# Nanobody variants against a Microbacteriaceae antibiotic biosynthesis monooxygenase

The target was an antibiotic biosynthesis monooxygenase from Microbacteriaceae, possibly one domain of it.

Target sequence: MFLTIARYTISAGNERTVLELVSELEAASREEEGCISFDAYLKTGDAQQLVLLERYESAAAFETHRASPHFERLVLGRIVPLLAARTVESFTLPEV

Starting nanobody: EVQLVESGGGVVQPGGSLRLSCAASGFTDIKDAMFWYRQAAGIERELIARIKGDGDTGYVDSVKGRFTISRDNSENTMYLQMNSLRAEDTGLYYCAKFVTYGGYLFGPIWGQGTLVTVSS

The two are predicted to dock like this:
Amino acid sequence: MFLTIARYTISAGNERTVLELVSELEAASREEEGCISFDAYLKTGDAQQLVLLERYESAAAFETHRASPHFERLVLGRIVPLLAARTVESFTLPEV
Amino acid sequence: EVQLVESGGGVVQPGGSLRLSCAASGFTDIKDAMFWYRQAAGIERELIARIKGDGDTGYVDSVKGRFTISRDNSENTMYLQMNSLRAEDTGLYYCAKFVTYGGYLFGPIWGQGTLVTVSS
Repeated sequence: MFLTIARYTISAGNERTVLELVSELEAASREEEGCISFDAYLKTGDAQQLVLLERYESAAAFETHRASPHFERLVLGRIVPLLAARTVESFTLPEV
Repeated sequence: EVQLVESGGGVVQPGGSLRLSCAASGFTDIKDAMFWYRQAAGIERELIARIKGDGDTGYVDSVKGRFTISRDNSENTMYLQMNSLRAEDTGLYYCAKFVTYGGYLFGPIWGQGTLVTVSS
């Protein structure tokens, strides 16, 4: 299992727009064969901090996600320009 | 510490060509993907092209066949060759990069932008 944690710092004034785009991203990503789960969470007390918890069957499944039309359209095309910062951590986990 | 500097913008006639450069400095990995975005007046920045560390490229439909992204890893520089320029290509062109270190990816890191004006 491959776990990713994406952390978004949303530029002030763009919080609602980014949440709507992330909702679209969640729906599209959950349809990927190799996507086990994709969930977004707001930080308590800070609407500019968003965390995405993503689980994939493998590192290759995550690469497929990053190459997908919805990733390019939503993440690279729409979300990234509205962020002040973005980090992604990736972990290979034991199989369940 | 990572800095991106765009250059090569200017004024050209429709149908003309320009070559943009994006020089990266600071601590970077040549495997990091790099991107070109552009921003027309009153519009949000739009992604137009990307190049991955393995050389794989992608373009939006509006520039396919006219623009070519490339990189020279020995010089840590990305290029955008723009041919058959149109008035709607006018805008501020930014390069962007995510920096990978271990299992971490950071960014976006943006350059200052270089202005492209396509006018008769």

All structures and binding outcomes described here were predicted computationally, and none was measured.

## The CDR3 backbone and CDR1

The first design, Gly107 to Trp in the nanobody's CDR3, gave a predicted loss of affinity. In the parent, meaning the best design so far, Gly107 made a main-chain hydrogen bond with Arg86 on a target strand. The variant could not be placed reliably, perhaps because an indole did not fit where the two backbones met.

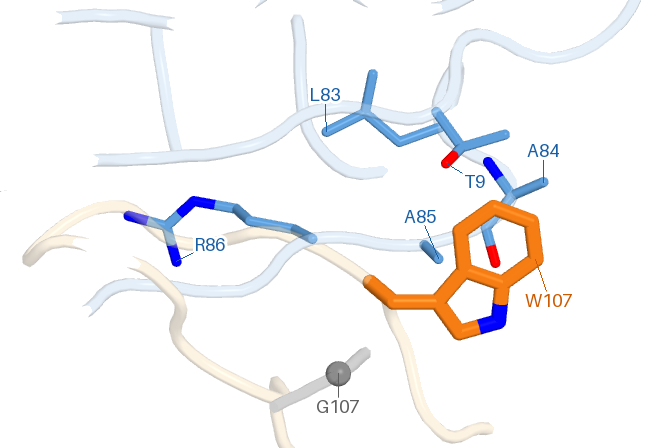
Gly107 to Trp laid onto the parent's pose near target Ala84, Ala85 and Arg86, with the old residue gray, the new one orange and the target's residues blue. Each close-up shows one of several predicted models, with close polar atoms joined by dashes; the text counts only contacts that most of the models share.

Phe35 to Arg, in CDR1, was worth a look because it severely impaired predicted binding. The parent's ring rested against Leu76 on a target helix, and the variant had no dependable pose. Pressing a charge against that leucine probably cost desolvation energy with nothing in return.

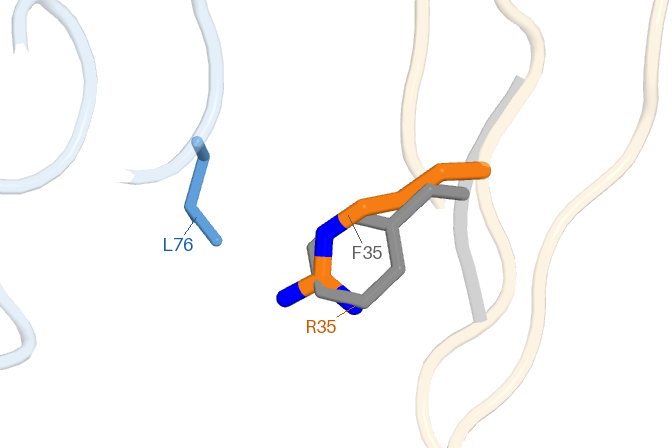
Phe35 to Arg beside target Leu76.

Modeled next was Gly107 to Gln, which appeared to impair binding. The docking became uncertain, and with it the backbone bond to target Arg86. Glutamine is slimmer and more flexible than tryptophan, so the position may have needed glycine's tiny size or its backbone freedom.

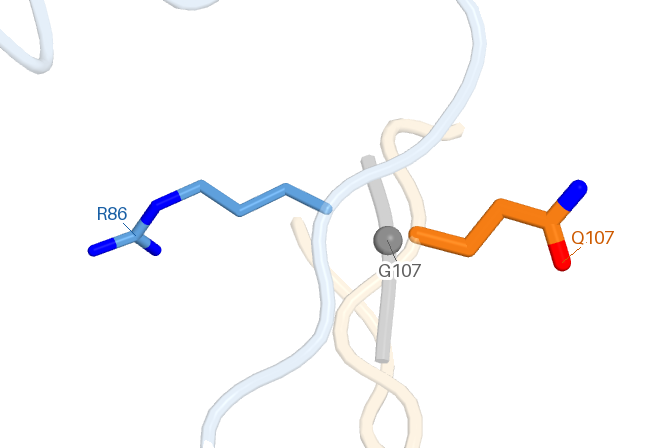
Gly107 to Gln beside target Arg86.

Combining Gly103 to Ser with Gly107 to Trp lowered predicted affinity. The two glycines had bonded to the main chain of target Ser90 and Arg86, respectively, bracketing the stretch where CDR3 paired with the strand. No clear binding mode emerged, so the serine evidently did not rescue the tryptophan.

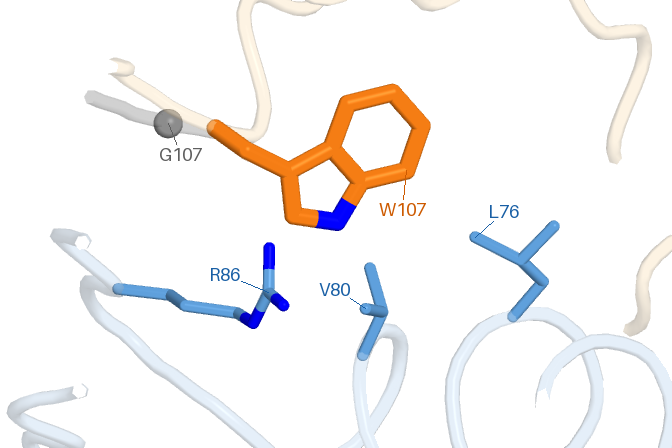
Gly107 to Trp in the double replacement, with target Leu76, Val80 and Arg86.

Gly103 to Glu with Gly107 to Thr merited attention because it weakened modeled binding. Neither backbone bond, to target Ser90 or Arg86, could be assessed in the poorly defined complex. A branched threonine may have restricted the loop, but its effect could not be separated from the glutamate's.

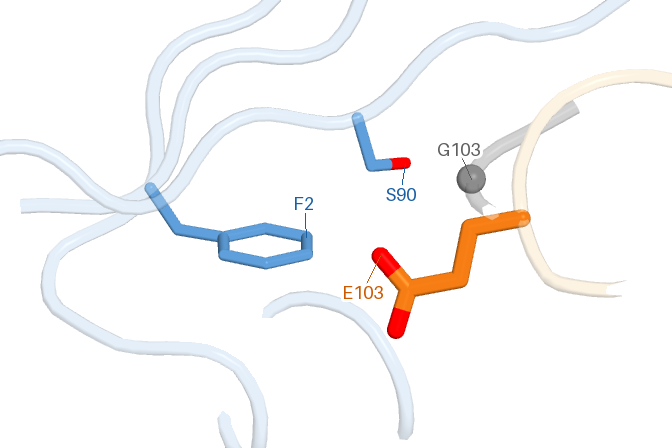
Gly103 to Glu near target Phe2 and Ser90.

## Along the target strand

When Leu105 to Trp was modeled, binding appeared essentially unaffected. Leucine had both touched target Val88 and hydrogen-bonded to its backbone. Tryptophan kept these interactions and also reached target Phe62 and Arg66. There was room for a large ring, but the extra contact brought no clear benefit, and leucine stayed.

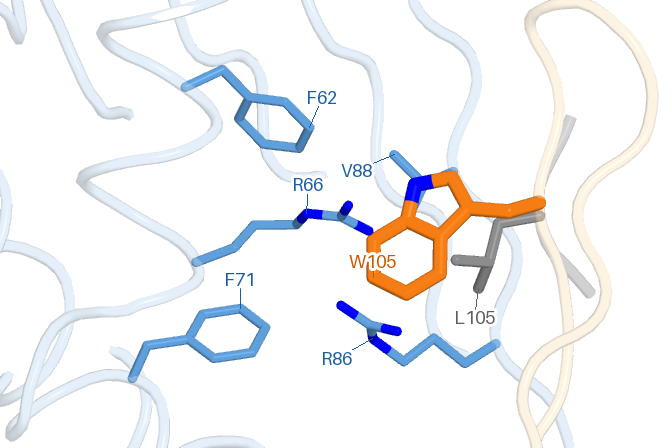
Leu105 to Trp among target Phe62, Arg66, Phe71, Arg86 and Val88.

The design carrying Gly103 to Val and Gly107 to Glu showed a large predicted loss of affinity. The parent's backbone pairing with target Ser90 and Arg86 gave way to an unresolved pose. Any attraction between the glutamate and that arginine was apparently insufficient, though either replacement could have done the damage.

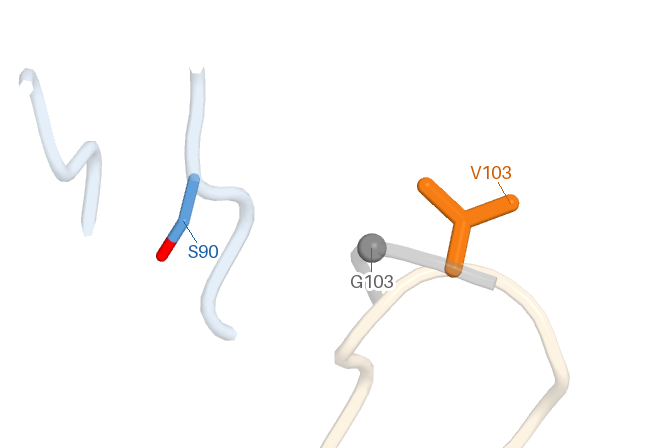
Gly103 to Val beside target Ser90.

Leu105 to Phe was of interest because it reduced predicted binding. Leucine had sat against target Val88, whereas this variant found no convincing placement. Size alone could not be the reason, since the larger tryptophan had been tolerated, and the contacts left the difference unexplained.

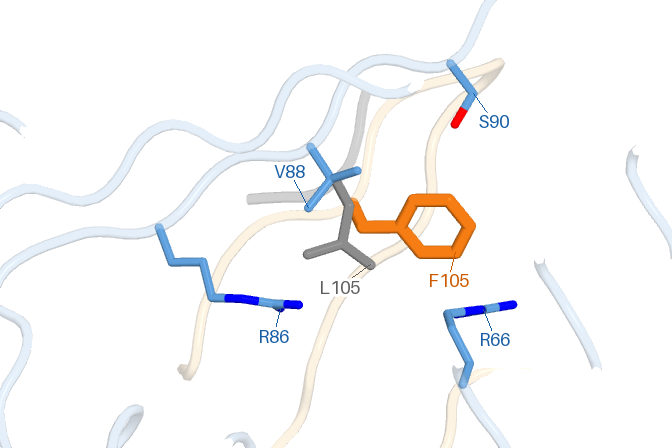
Leu105 to Phe with target Arg66, Arg86, Val88 and Ser90.

The next replacement modeled was Phe106 to Tyr, and it appeared to enhance binding. Phenylalanine had lain against target Thr87, while tyrosine only grazed target Arg86 and Thr87. A hydroxyl might have suited this polar surface, but no new bond accounted for the gain. This design replaced the starting nanobody as the parent.

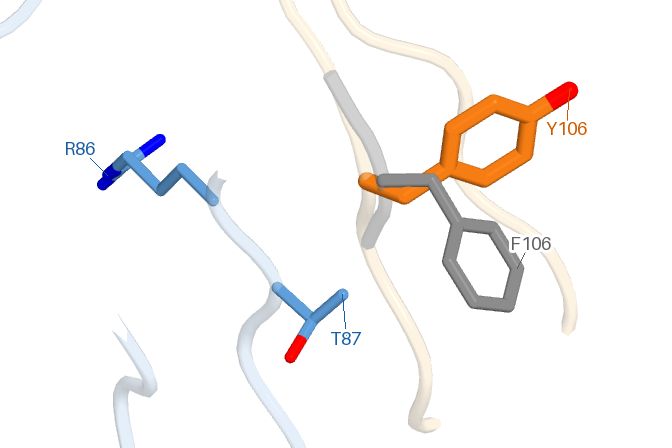
Phe106 to Tyr beside target Arg86 and Thr87.

On that parent, Tyr104 to Trp brought a drop in predicted affinity. Tyrosine had spanned target Thr87 and Glu89, neighbors on one face of the strand, but tryptophan held only Glu89. The bulkier ring probably fitted less well across the pair, and it was not kept.

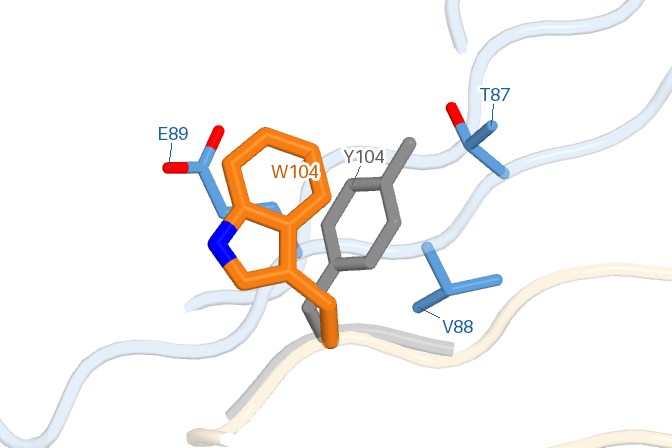
Tyr104 to Trp over target Thr87, Val88 and Glu89.

## Between the target's helices and strand

Phe35 to Ile together with Gly107 to Ser deserved a look because it sharply reduced predicted binding. These positions had supplied the ring against target Leu76 and the backbone bond to target Arg86, and the variant had no trustworthy pose. With helix and strand contacts altered together, neither replacement could be blamed alone.

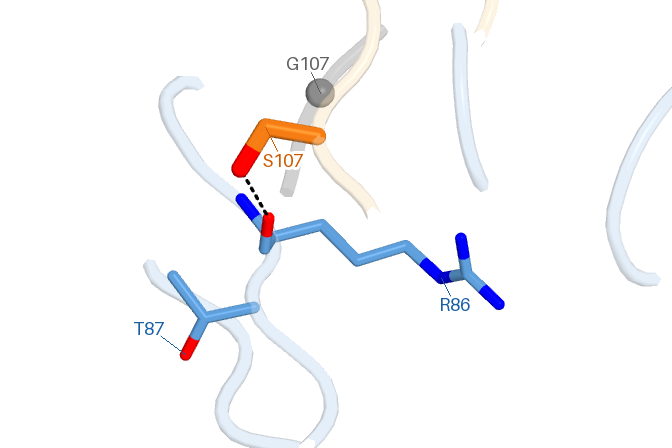
Gly107 to Ser near target Arg86 and Thr87.

Modeling Lys52 to Tyr, in CDR2, with Gly107 to Asn suggested greatly impaired binding. Lys52 had no consistent target contact, whereas Gly107 bonded to target Arg86, and the new complex was ill defined. The earlier single replacements made position 107 the likelier cause, without clearing the tyrosine.

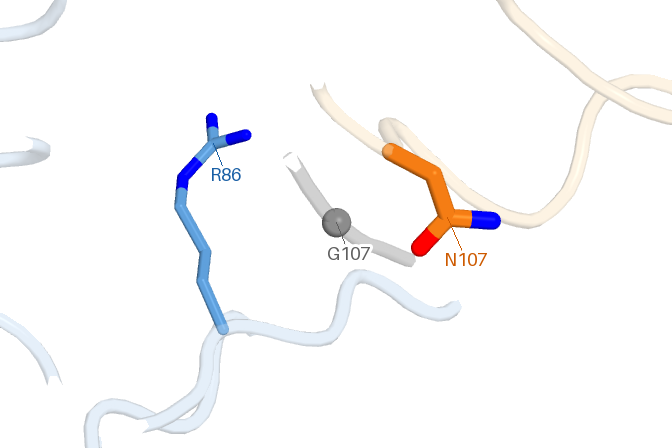
Gly107 to Asn beside target Arg86.

Phe98 to Glu, in CDR3, produced a large predicted gain in affinity. Phenylalanine had leaned on target Val80 and Arg86. Glutamate instead formed salt bridges with target Arg66 on a helix and Arg86 on the strand, and the nanobody's Gly107 backbone gained another hydrogen bond to Arg86. A carboxylate seemed a much better match for two converging arginines than a neutral ring. This design became the parent.

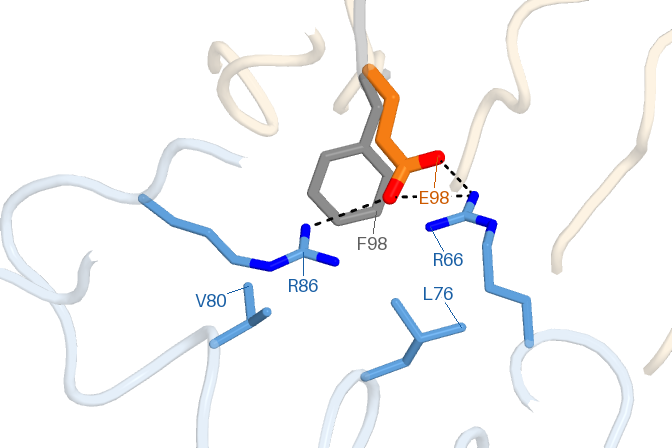
Phe98 to Glu among target Arg66, Leu76, Val80 and Arg86.

Arg50 to Lys with Glu98 to Val was notable because it greatly weakened modeled binding. In CDR2, lysine preserved the salt bridge that arginine had made with target Glu72. Valine lost both bridges to target Arg66 and Arg86 and made no lasting contact instead. That pointed to position 98, although the lysine was never tested alone.

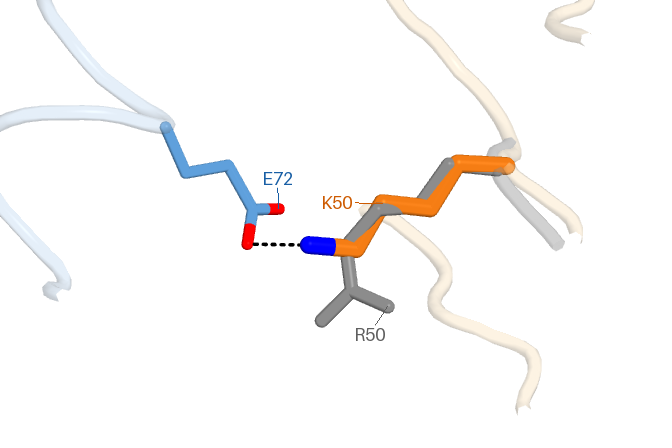
Arg50 to Lys facing target Glu72.

## The middle of CDR3, with CDR2

Leu105 to Asn was then modeled, and it appeared to impair binding severely. The main-chain bond to target Val88 survived, but the side-chain packing against it vanished, as did the bridge from the nanobody's Glu98 to target Arg86. Leucine may therefore have both covered the valine and helped organize the charged groups nearby.

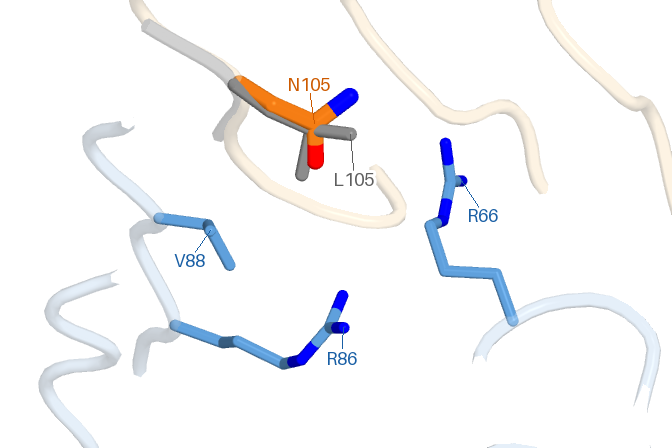
Leu105 to Asn with target Arg66, Arg86 and Val88.

Pairing Lys52 to Met with Tyr104 to Ile raised predicted affinity. Position 52 traded a glancing contact with target Ala67 for an equally faint one with target Arg66. Isoleucine covered target Thr87 and Glu89 as tyrosine had, while the nanobody's Gly103 lost its backbone bond to target Ser90. Isoleucine's preference for strand geometry may have helped, but the contacts did not explain the gain, and neither replacement was isolated. Both passed into the new parent.

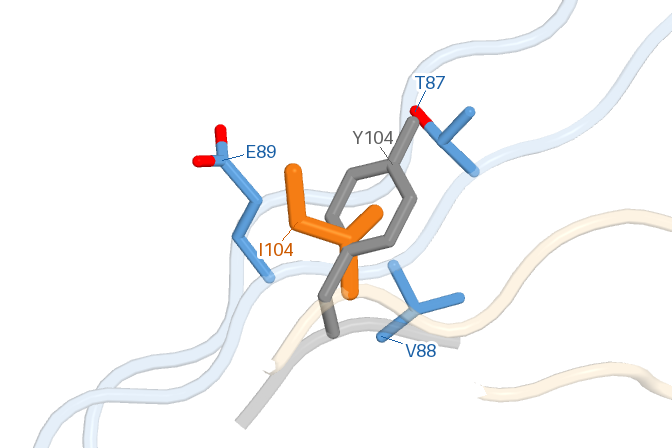
Tyr104 to Ile over target Thr87, Val88 and Glu89.

Ile104 to Lys with Gly107 to Asp was worth examining because it cut predicted binding steeply. The parent's packing across target Thr87 and Glu89 and its two hydrogen bonds from Gly107 to target Arg86 gave way to an uncertain pose. Each new charge was opposite to that of a nearby target residue, yet this apparently could not make up for the disturbed fit.

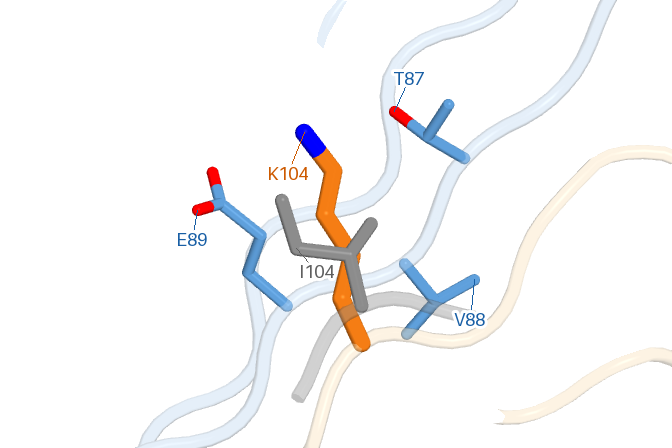
Ile104 to Lys near target Thr87, Val88 and Glu89.

With Leu105 to Pro modeled, binding appeared to be much weaker. Leucine had engaged target Val88 through both main chain and side chain, and the variant could not be docked with confidence. Proline lacks an amide hydrogen and constrains the backbone, so it probably disrupted the strand pairing. The parent was retained.

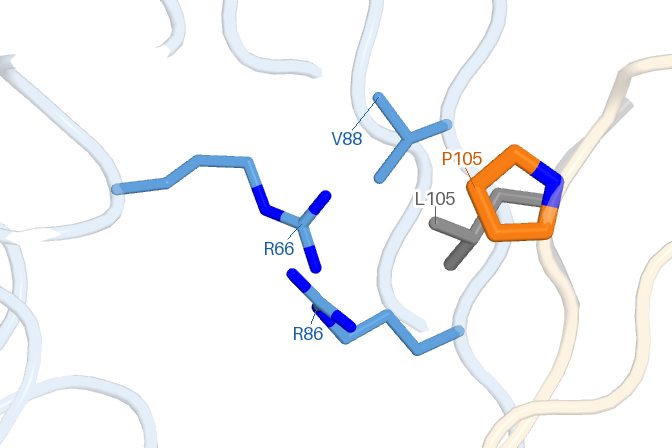
Leu105 to Pro with target Arg66, Arg86 and Val88.

## The interface as a whole

The best design overall carried Lys52 to Met, Phe98 to Glu, Tyr104 to Ile and Phe106 to Tyr. Its predicted binding was far better than that of the starting nanobody, and its interface was modeled with confidence.

Final sequence: EVQLVESGGGVVQPGGSLRLSCAASGFTDIKDAMFWYRQAAGIERELIARIMGDGDTGYVDSVKGRFTISRDNSENTMYLQMNSLRAEDTGLYYCAKEVTYGGILYGPIWGQGTLVTVSS

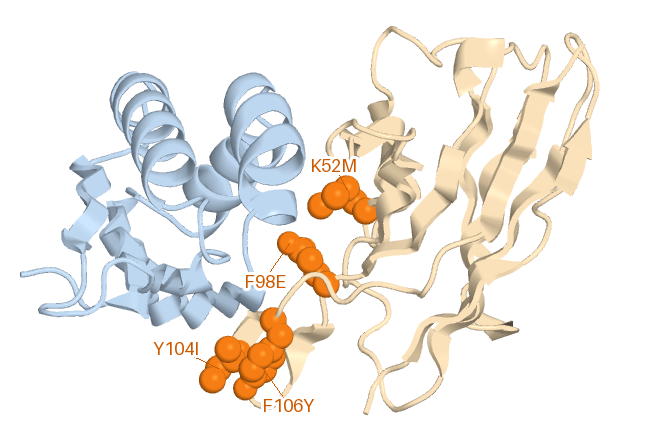
The whole final complex, with the target pale blue, the nanobody pale orange and the side chains that differ from the start as orange spheres.

The predictions favored a binder that laid CDR3 along the target strand and placed an acidic side chain, Glu98, between target Arg66 and Arg86. The pairing rested on backbone bonds from binder Gly107 to target Arg86 and from binder Leu105 to target Val88. Binder position 105 suited leucine or tryptophan, 106 did better with tyrosine than phenylalanine, and 104 did well with isoleucine, at least alongside Met52.

On the helical side, the favored design covered target Leu76 with the nonpolar surfaces of binder Phe35, Tyr37 and Leu47. Tyr37 also hydrogen-bonded to the Leu76 backbone and touched target Pro81. Binder Pro108 and Trp110 covered target Val80, and basic Arg50 paired with target Glu72. Of these binder positions, only 35 and 50 were varied.

The predictions argued against replacing the binder's Gly107, since every design that did so fared worse. They also disfavored arginine at 35, tryptophan at 104, phenylalanine, asparagine or proline at 105, and a hydrophobic residue in place of the carboxylate at 98.